Target, an ArsR/SmtB family transcription factor from Rhizobiaceae: MRDDPGSVFNEPALFLQALANGRRLHVLTLLNQAEWDVTSLAAAVGLSQSALSQHLAKLKAAGLVTIRREAQTIWYRCNSKAVNDILMLLALKFHVPADTSEAA

Starting binder, an antibody Fv with its heavy chain (H:) and light chain (L:): VH: DVKLVESGGGLVKLGGSLKLSCAASGFHPYYYNMSWVRQTPEKRLELVAVIRYLRGTKYYPDTVKGRFTISRDNAQNTLYLQMSSLKSEDTALYYCARLLEGPQRGFDYWGQGTTLTVSS VL: DVVMTQTPLSLPVSLGDQASISCRSSQSVLDSRGNNFLHWYLQKPGQSPKLLIYKASNRASGVPDRFSGSGSGTDFTLKISRVEAEDLGVYFCSQSYTYLPTFGGGTKLEIK

Modelled complex:
């Protein structure tokens, strides 16, 4: 039998694997907002350019980032609605603050 | 669609206090630098507070440091500006504004503003 | 604080004219990677400011190509090649080199 009902989860699992890294979540947070070149993005997330390039390769292979070439610069962007939705869920689940008391 | 709506402005006496609110929709403020920028009666623009994305480091100019506090409520998608020891020079139109991180670090969305008038 | 000085404060024009606005910062806003953290905003009458140019020379989305920015370090210029009625309002330059952005005093573009 080549028909496996569980195979419907193969693509979702690859998507979640691409997101399952603190550095890649940080990268996606920034790329979801604007275009970034590798040098500026590496500085912002606290990585070497080579380490960032490895993460970007994984995101690109998962179809989560696109590129635009302008002269000698490669600009990265993430326009994935699914990534945005996951980030919003993560903010609600894990980053709900302790309530900030107002002065009376 | 990204939308920012300020509220809470009004008339306050010298030395008084007031809290402004900014309701955000179309994005989550936790992931963005958020700020308050005021426009004086002379039409000059002055940033009065920034809260950085994620960990929320806060920045203030000396003109308001110690008197103003920026904060956000991630559960309510709301940004606040708590103001105390108000002076006449604090009279202004207060905008909530989103400040992009990185190479495009500029204010890409602004609300319509809420007016604070400080009377003697 | 980084002081931003704009000239002129008022710029009367006829429709179709060129317009040029100058902005000077009290210290360099150029980072070690070559990014100028200098931006231009347009505030049309009765509206909040809107991003026009970022990083000295890059037009924001939807901004017509008659707007161009130039300069580096401390001296910057905004040019409008042919002024249209929708371009009228107050132009502000701003630096974001630090997390305490500051603004120029504004330049009012108005009809002669």
């Amino acid at each position: 039998m080549r028909d496996d009902p569980g195979s419907v989860f193969n693509e979702p699992a690859l998507f979640l694997q691409a997101l399952a890294n603190g550095r890649r979540l940080h990268v996606l947070t920034l790329l979801n907002q604007a275009e970034w070149d590798v040098t500026s993005l590496a500085a912002a997330v606290g990585l070497s350019q080579s380490a960032l390039s490895q993460h970007l390769a994984k995101l690109k292979a998962a179809g989560l980032v696109t590129i635009r070439r302008e002269a000698q610069t490669i600009w990265y962007r993430c326009n994935s609605k699914a990534v945005n939705d996951i980030l919003m869920l993560l903010a609600l689940k894990f980053h709900v603050p302790a309530d900030t008391s107002e002065a009376a | 669609d990204v939308k920012l709506v300020e509220s809470g402005g009004g008339l306050v006496k010298l030395g008084g206090s007031l809290k402004l609110s900014c309701a955000a929709s179309g994005f989550h403020p936790y992931y963005y630098n958020m700020s308050w920028v005021r426009q004086t009666p002379e039409k000059r623009l002055e940033l009065v507070a920034v809260i950085r994305y994620l960990r929320g480091t806060k920045y203030y100019p000396d003109t308001v440091k110690g008197r103003f506090t920026i904060s956000r409520d991630n559960a309510q998608n709301t940004l606040y500006l708590q103001m105390s020891s108000l002076k006449s020079e604090d009279t202004a139109l207060y905008y909530c504004a989103r400040l992009l991180e990185g190479p495009q670090r500029g204010f890409d969305y602004w609300g319509q503003g809420t007016t604070l008038t400080v009377s003697s | 604080d980084v002081v931003m000085t704009q000239t002129p404060l008022s710029l009367p024009v006829s429709l179709g004219d060129q317009a040029s606005i100058s902005c000077r910062s009290s210290q360099s806003v150029l980072d070690s990677r070559g990014n100028n953290f200098l931006h231009w905003y347009l505030q049309k009458p009765g509206q909040s400011p809107k991003l026009l140019i970022y990083k000295a020379s890059n037009r924001a989305s939807g901004v017509p190509d008659r707007f161009s920015g130039s300069g580096s370090g401390t001296d910057f210029t905004l040019k409008i090649s042919r002024v249209e009625a929708e371009d009228l309002g107050v132009y502000f330059c701003s630096q974001s080199y630090t997390y305490l952005p500051t603004f120029g005093g504004g330049t009012k573009l108005e009809i002669k």

Residues are numbered sequentially along each chain as shown. Those with a prefix belong to the binder; those without belong to the target.

The site is built mostly from helices. One stretch runs from H26 through L30 to Q33, another covers T39 to A44, and a third spans N84 to L92. W36 sits in a nearby loop, W75 on a strand, and the chain from H95 onward forms a loop at the edge. The surface is therefore mixed: greasy patches around L30, L87 and A91, two tryptophans, and polar groups at H26, Q33 and H95.

The starting binder meets it mainly through the heavy chain. In CDR-H1, H:H28 and H:Y31 reach A91, H:Y30 contacts H95 and H:Y32 covers Q33. H:Y53 in CDR-H2 sits over H26, T29 and L30. In CDR-H3, H:E101 and H:P103 lie near W36, and L:R33 contacts T39. The interfaces here are models, and every effect on binding was predicted by scoring them, not measured.

## Step 1: positions H:31 and H:53

The mutations Y to R at position H:31 and Y to L at position H:53 together likely made the binder far looser than the parent sequence, by prediction. The parent was kept. H:Y31 had contacted T29, L87 and A91, with its side chain hydrogen-bonded to the backbone of L87 and A91. H:Y53 had combined contact with T29 and L30 and a hydrogen bond to H26. Neither replacement could be placed reliably in the model. Putting a charge on a largely greasy patch may have hurt, but the pair cannot be separated here.

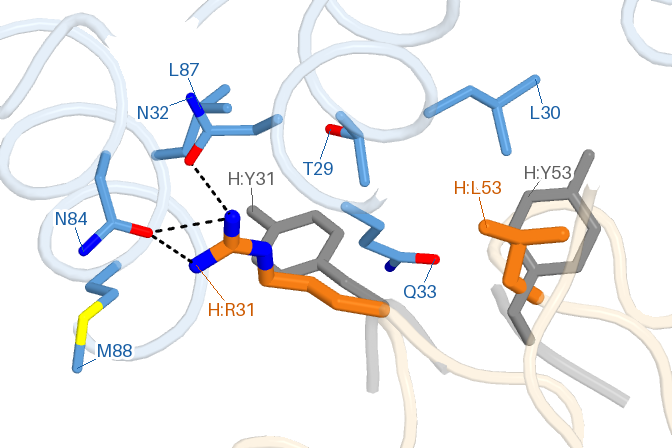
Close-up of Y to R at H:31 and Y to L at H:53, with the old side chains in gray, the new ones in orange and target residues T29, L30, N32, Q33, N84, L87 and M88 in blue. Dashes in these pictures mark polar contacts in a single prediction; the discussion ignores those that don't recur across predictions.

## Step 2: position H:103

Evaluated next was P to L at position H:103. This binder was predicted to bind far more weakly than the parent sequence, which stayed in place. The proline, in CDR-H3, had rested against W36 and S40. The leucine kept S40 and touched W75, but gave up W36. Losing that tryptophan contact may be part of the cost, though a swap of one contact for another hardly accounts for so large a drop.

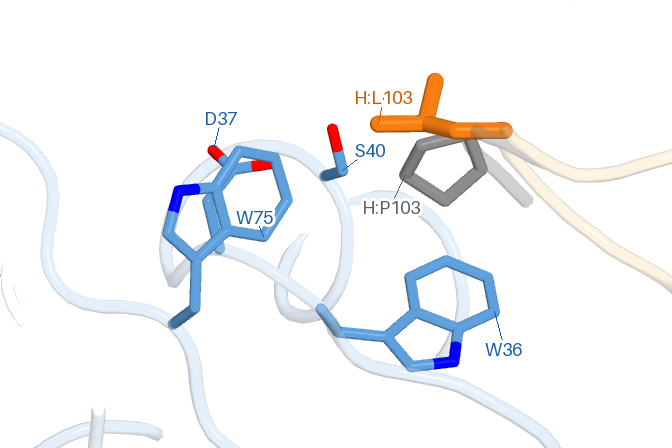
Close-up of P to L at H:103, with target residues W36, D37, S40 and W75.

## Step 3: position H:32

Y to S at position H:32: computed binding improved over the parent sequence, and the mutation was carried forward. The tyrosine, in CDR-H1, had lain against Q33 without a hydrogen bond. The much smaller serine formed one with Q33, and the backbone of H:G26 gained another to N84. A plausible reading is that a small polar group suits the polar glutamine better than a bulky ring does.

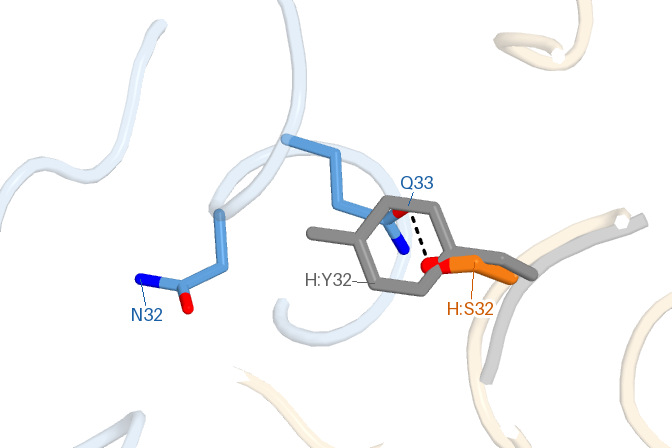
Close-up of Y to S at H:32, with target residues N32 and Q33.

## Step 4: position H:100

The affinity of the variant with L to V at position H:100 probably stayed level with that of the parent sequence, which was retained. The leucine, in CDR-H3, had packed against Q33. The shorter valine made only marginal contact with Q33 and A34, and H:P103 lost its contact with S40. Both side chains are greasy and similar in shape, which may be why the trade cost so little in the prediction.

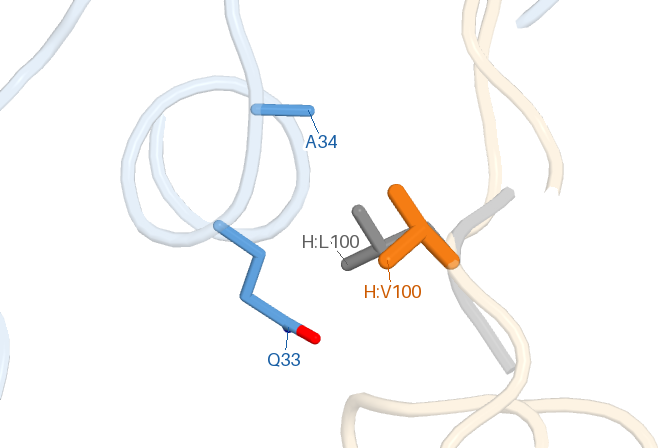
Close-up of L to V at H:100, with target residues Q33 and A34.

## Step 5: positions H:29 and H:30

Predicted binding to the target after P to V at position H:29 and Y to F at position H:30: improved, tentatively. Both mutations were carried forward. Position H:29 had no steady contact with the target before or after. At H:30, the tyrosine had touched A91 and H95 and hydrogen-bonded to H95; the phenylalanine kept only the packing against H95. The direct contacts thus shrank while the prediction rose, so they do not explain the gain, and this step alone cannot say which mutation supplied it.

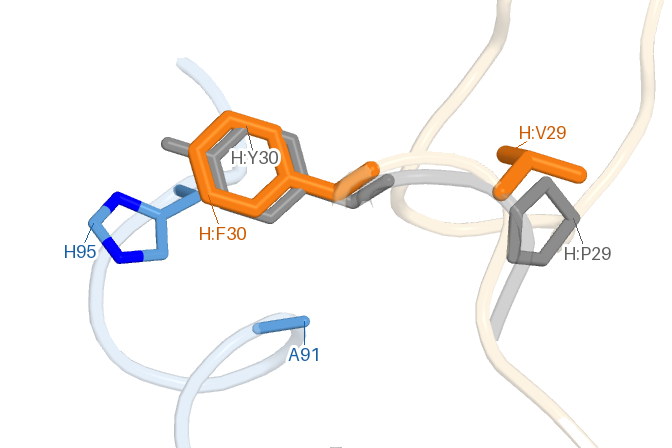
Close-up of Y to F at H:30 and P to V at H:29, with target residues A91 and H95.

## Step 6: positions H:100 and H:102

L to R at position H:100 with G to L at position H:102 likely made the binder far looser than the parent sequence, according to the model. The parent was unchanged. Both residues are in CDR-H3, and both had touched the target only lightly: H:L100 at Q33 and A34, H:G102 at W36. Neither new side chain settled into a dependable position. Both are much larger than what they replaced or newly charged, and such a change may disturb the loop, but the two effects are entangled.

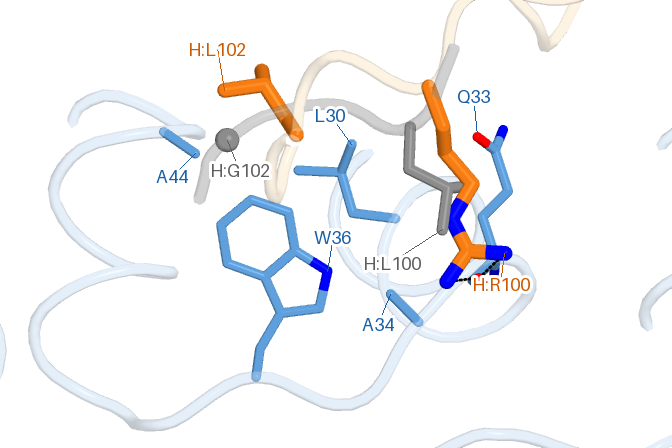
Close-up of G to L at H:102 and L to R at H:100, with target residues L30, Q33, A34, W36 and A44.

## Step 7: positions H:53 and L:33

Evaluated together were Y to D at position H:53 and R to K at position L:33. This binder was predicted to bind more weakly than the parent sequence, which was kept. H:Y53 had hydrogen-bonded to H26 and covered T29 and L30; the aspartate only grazed L30. L:R33 had packed on T39 and S40, with a hydrogen bond to S40; the lysine scarcely reached T39. H:E101 also lost L30, while H:P103 gained W75. A short, charged aspartate is a poor substitute for an aromatic ring over L30, but the lysine may share the blame.

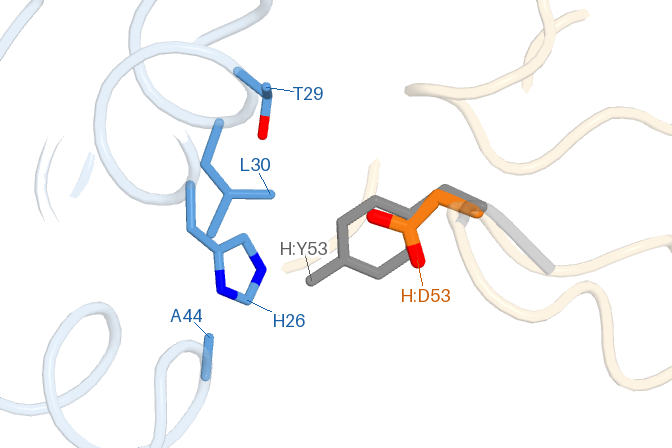
Close-up of Y to D at H:53, with target residues H26, T29, L30 and A44.

## Step 8: positions H:53 and L:35

Y to R at position H:53 and N to Q at position L:35: computed binding held steady against the parent sequence, which remained in use. The arginine swapped the tyrosine's hydrogen bond to H26 for one to T29 and still packed on L30. L:N35 had merely brushed S40, and the glutamine made no steady contact. Elsewhere H:H28 gained L92, H:R98 gained Q33 and H:P103 gained W75. Arginine is long enough to combine greasy contact with a polar one, which may be why it was tolerated.

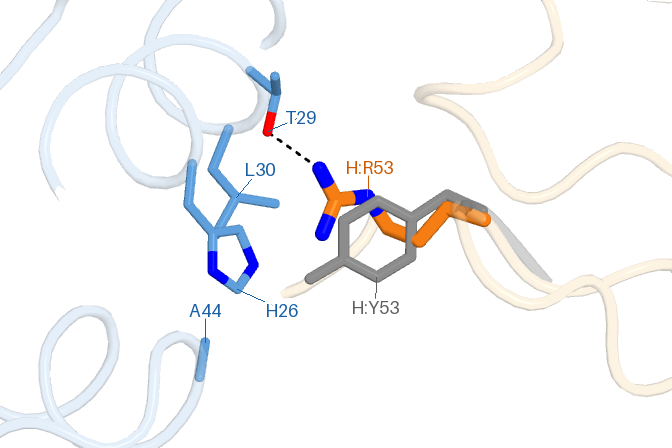
Close-up of Y to R at H:53, with target residues H26, T29, L30 and A44.

## Step 9: position H:98

The affinity of the variant with R to K at position H:98 probably sank far below that of the parent sequence, and the parent stood. Locally this is surprising: the arginine had only skimmed Q33, while the lysine hydrogen-bonded to it. Contacts changed at the target's edge loop, however. H:F30 moved from H95 to V96, H:N74 lost its hydrogen bond to the backbone of H95, and H:R72 formed a salt bridge with D99. These mixed gains and losses do not clearly explain the size of the drop.

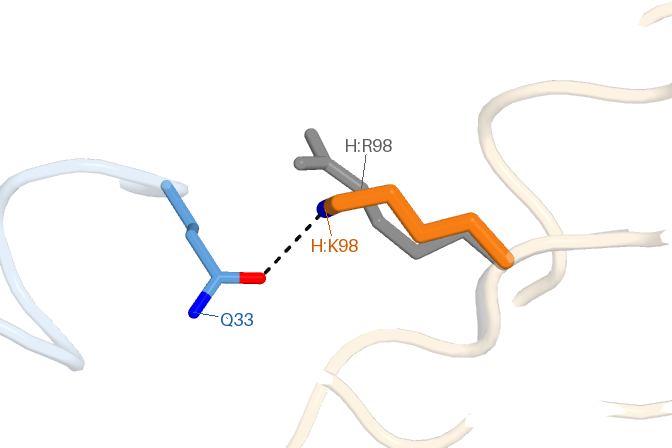
Close-up of R to K at H:98, with target residue Q33.

## Step 10: position H:102

Predicted binding to the target after G to M at position H:102: greatly reduced, tentatively. The parent sequence was kept. The glycine had lightly touched W36, and the long methionine could not be positioned with confidence. This mutation stood alone, so it shows that a large side chain at H:102 can be enough for a steep predicted loss, perhaps because the loop has little room for one there. It also makes H:102 a likely contributor to the result of step 6.

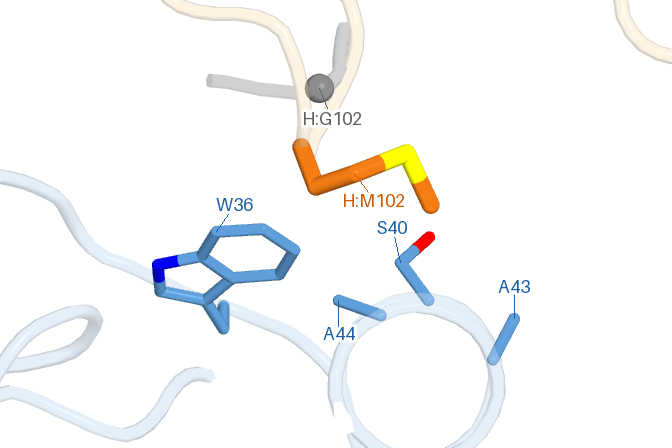
Close-up of G to M at H:102, with target residues W36, S40, A43 and A44.

## Step 11: position H:31

Y to F at position H:31 likely made the binder looser than the parent sequence, as modelled, so the tyrosine stayed. This mutation removes little more than a hydroxyl group. The phenylalanine still packed on T29, L87 and A91, and the backbone hydrogen bond to Q33 survived. What disappeared were the side chain's hydrogen bonds to the backbone of L87 and A91, and their loss is the likeliest reason for the decline.

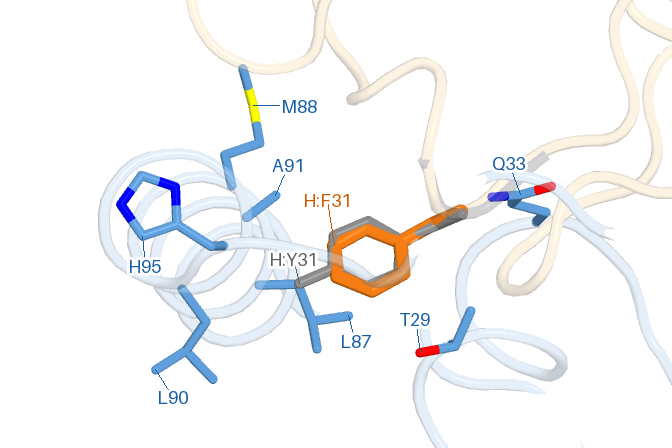
Close-up of Y to F at H:31, with target residues T29, Q33, L87, M88, L90, A91 and H95.

## Step 12: positions H:31 and H:101

Evaluated here were Y to T at position H:31 and E to D at position H:101. This binder was predicted to bind far more weakly than the parent sequence, which was retained. The threonine kept T29 and the backbone bond to Q33 but lost L87 and A91 entirely. The aspartate, one carbon shorter than glutamate, lost L30 and barely met W36. The whole binder also shifted on the target, dropping contacts with N84, H95 and V96. Threonine is too small to fill a tyrosine's place, though the pairing leaves the shares unsettled.

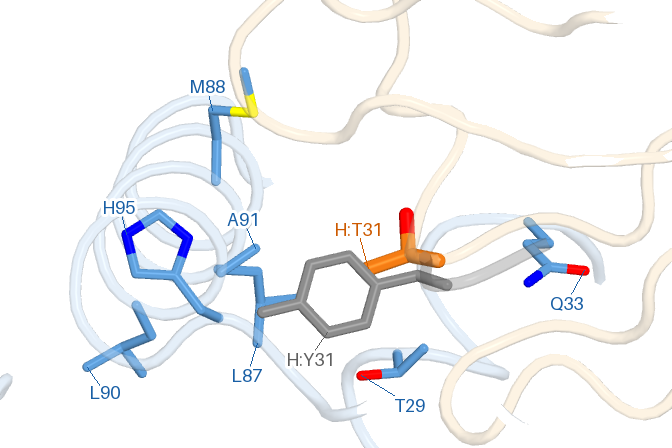
Close-up of Y to T at H:31, with target residues T29, Q33, L87, M88, L90, A91 and H95.

## Step 13: position H:30

F to Y at position H:30: computed binding held steady against the parent sequence, and the phenylalanine was kept. The tyrosine regained contact with A91 and the hydrogen bond to H95, yet the prediction barely moved. Either aromatic ring seems to serve beside H95. This variant differs from the parent used in step 5 only by V at H:29, which suggests that the proline-to-valine change accounted for much of that earlier gain, without touching the target.

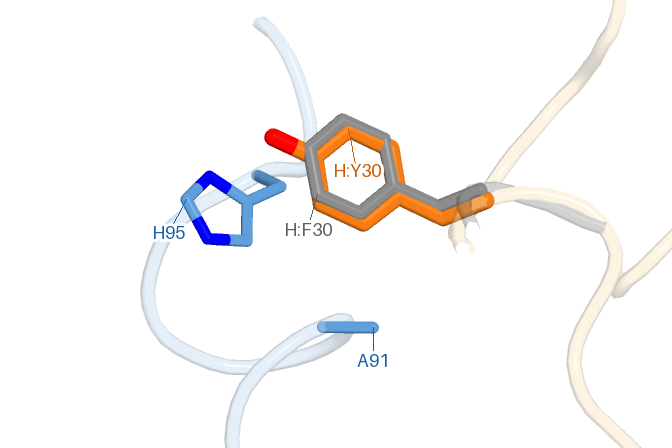
Close-up of F to Y at H:30, with target residues A91 and H95.

## Step 14: position H:31

The affinity of the variant with Y to L at position H:31 probably sank below that of the parent sequence, which stayed. Like phenylalanine, the leucine packed on T29, L87 and A91 and kept the backbone bond to Q33, but it could not make the side chain's hydrogen bonds to L87 and A91. New contacts from H:H28 to M88 and from H:F30 to A91 did not compensate. Greasy contact alone again appears insufficient here.

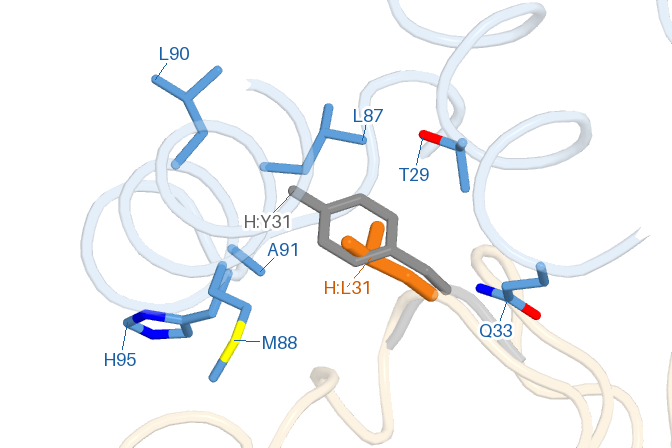
Close-up of Y to L at H:31, with target residues T29, Q33, L87, M88, L90, A91 and H95.

## Step 15: positions H:30 and H:98

Predicted binding to the target after F to Y at position H:30 and R to D at position H:98: reduced, tentatively. The parent sequence was kept. The tyrosine again hydrogen-bonded to H95, while the aspartate lost the arginine's light touch on Q33. H:Q104 exchanged A34 for a hydrogen bond to E35. Since the tyrosine alone had been neutral in step 13, the reversal of charge at H:98 is the likelier source of the loss.

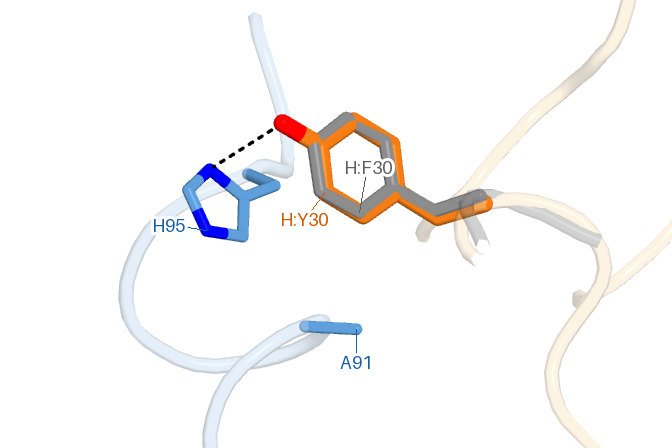
Close-up of F to Y at H:30, with target residues A91 and H95.

## Step 16: position H:106

G to Y at position H:106 likely made the binder tighter than the parent sequence, by prediction, and was carried forward. Neither residue had a steady contact with the target. Elsewhere in CDR-H3, H:R98 packed on Q33 and H:P103 added W75. The tyrosine may help the loop hold a favorable shape, but that is an inference from indirect changes.

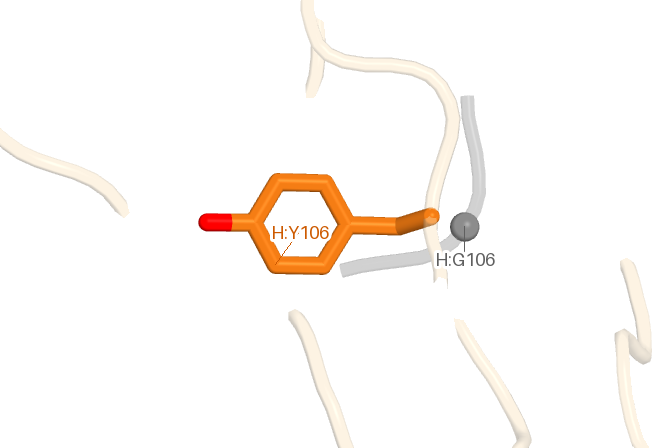
Close-up of G to Y at H:106, where no target residue is close enough to be drawn.

## The resulting design

The best design carries V at H:29, F at H:30, S at H:32 and Y at H:106, and was predicted to bind far better than the starting binder.

Final binder: VH: DVKLVESGGGLVKLGGSLKLSCAASGFHVFYSNMSWVRQTPEKRLELVAVIRYLRGTKYYPDTVKGRFTISRDNAQNTLYLQMSSLKSEDTALYYCARLLEGPQRYFDYWGQGTTLTVSS VL: DVVMTQTPLSLPVSLGDQASISCRSSQSVLDSRGNNFLHWYLQKPGQSPKLLIYKASNRASGVPDRFSGSGSGTDFTLKISRVEAEDLGVYFCSQSYTYLPTFGGGTKLEIK

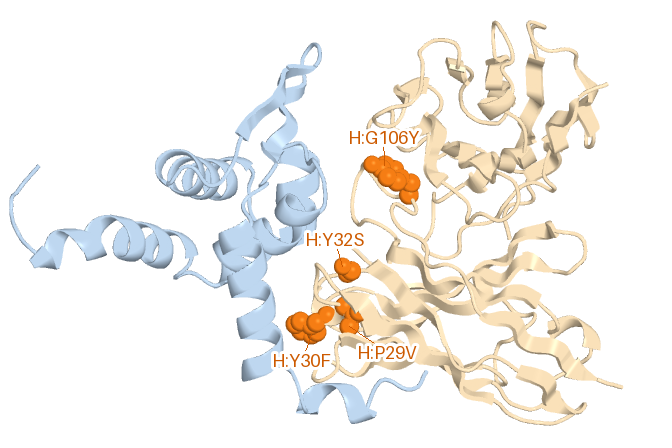
The whole final complex, with the target in pale blue, the binder in pale orange and the side chains that differ from the start as orange spheres.

## What this target wants from a binder

The predictions favor a heavy-chain-led interface anchored by tyrosine at H:31. It needs both an aromatic surface for T29, L87 and A91 and a hydroxyl for the backbone of L87 and A91: phenylalanine and leucine each fell short alone, and arginine and threonine did worse in pairs.

Beside it, H:32 favors a small polar serine facing Q33, and H:30 accepts either phenylalanine or tyrosine near H95. At H:53, a side chain that covers L30 and also hydrogen-bonds nearby looks best. Tyrosine does this and arginine held level, whereas aspartate and leucine appeared only in weaker pairs.

In CDR-H3, the predictions favor keeping proline at H:103 by W36, glycine at H:102 and arginine at H:98, where even lysine was costly for reasons the contacts leave unclear. H:100 tolerates leucine or valine; arginine there was tried only alongside a change at H:102. L:R33 and H:E101 make useful-looking contacts, but their replacements were never tested alone.

Finally, valine at H:29 and tyrosine at H:106 show that residues without steady target contact may still matter. What to avoid, on this evidence, is bulk at H:102, loss of the H:31 hydroxyl, and negative charge at H:98 or, less certainly, at H:53.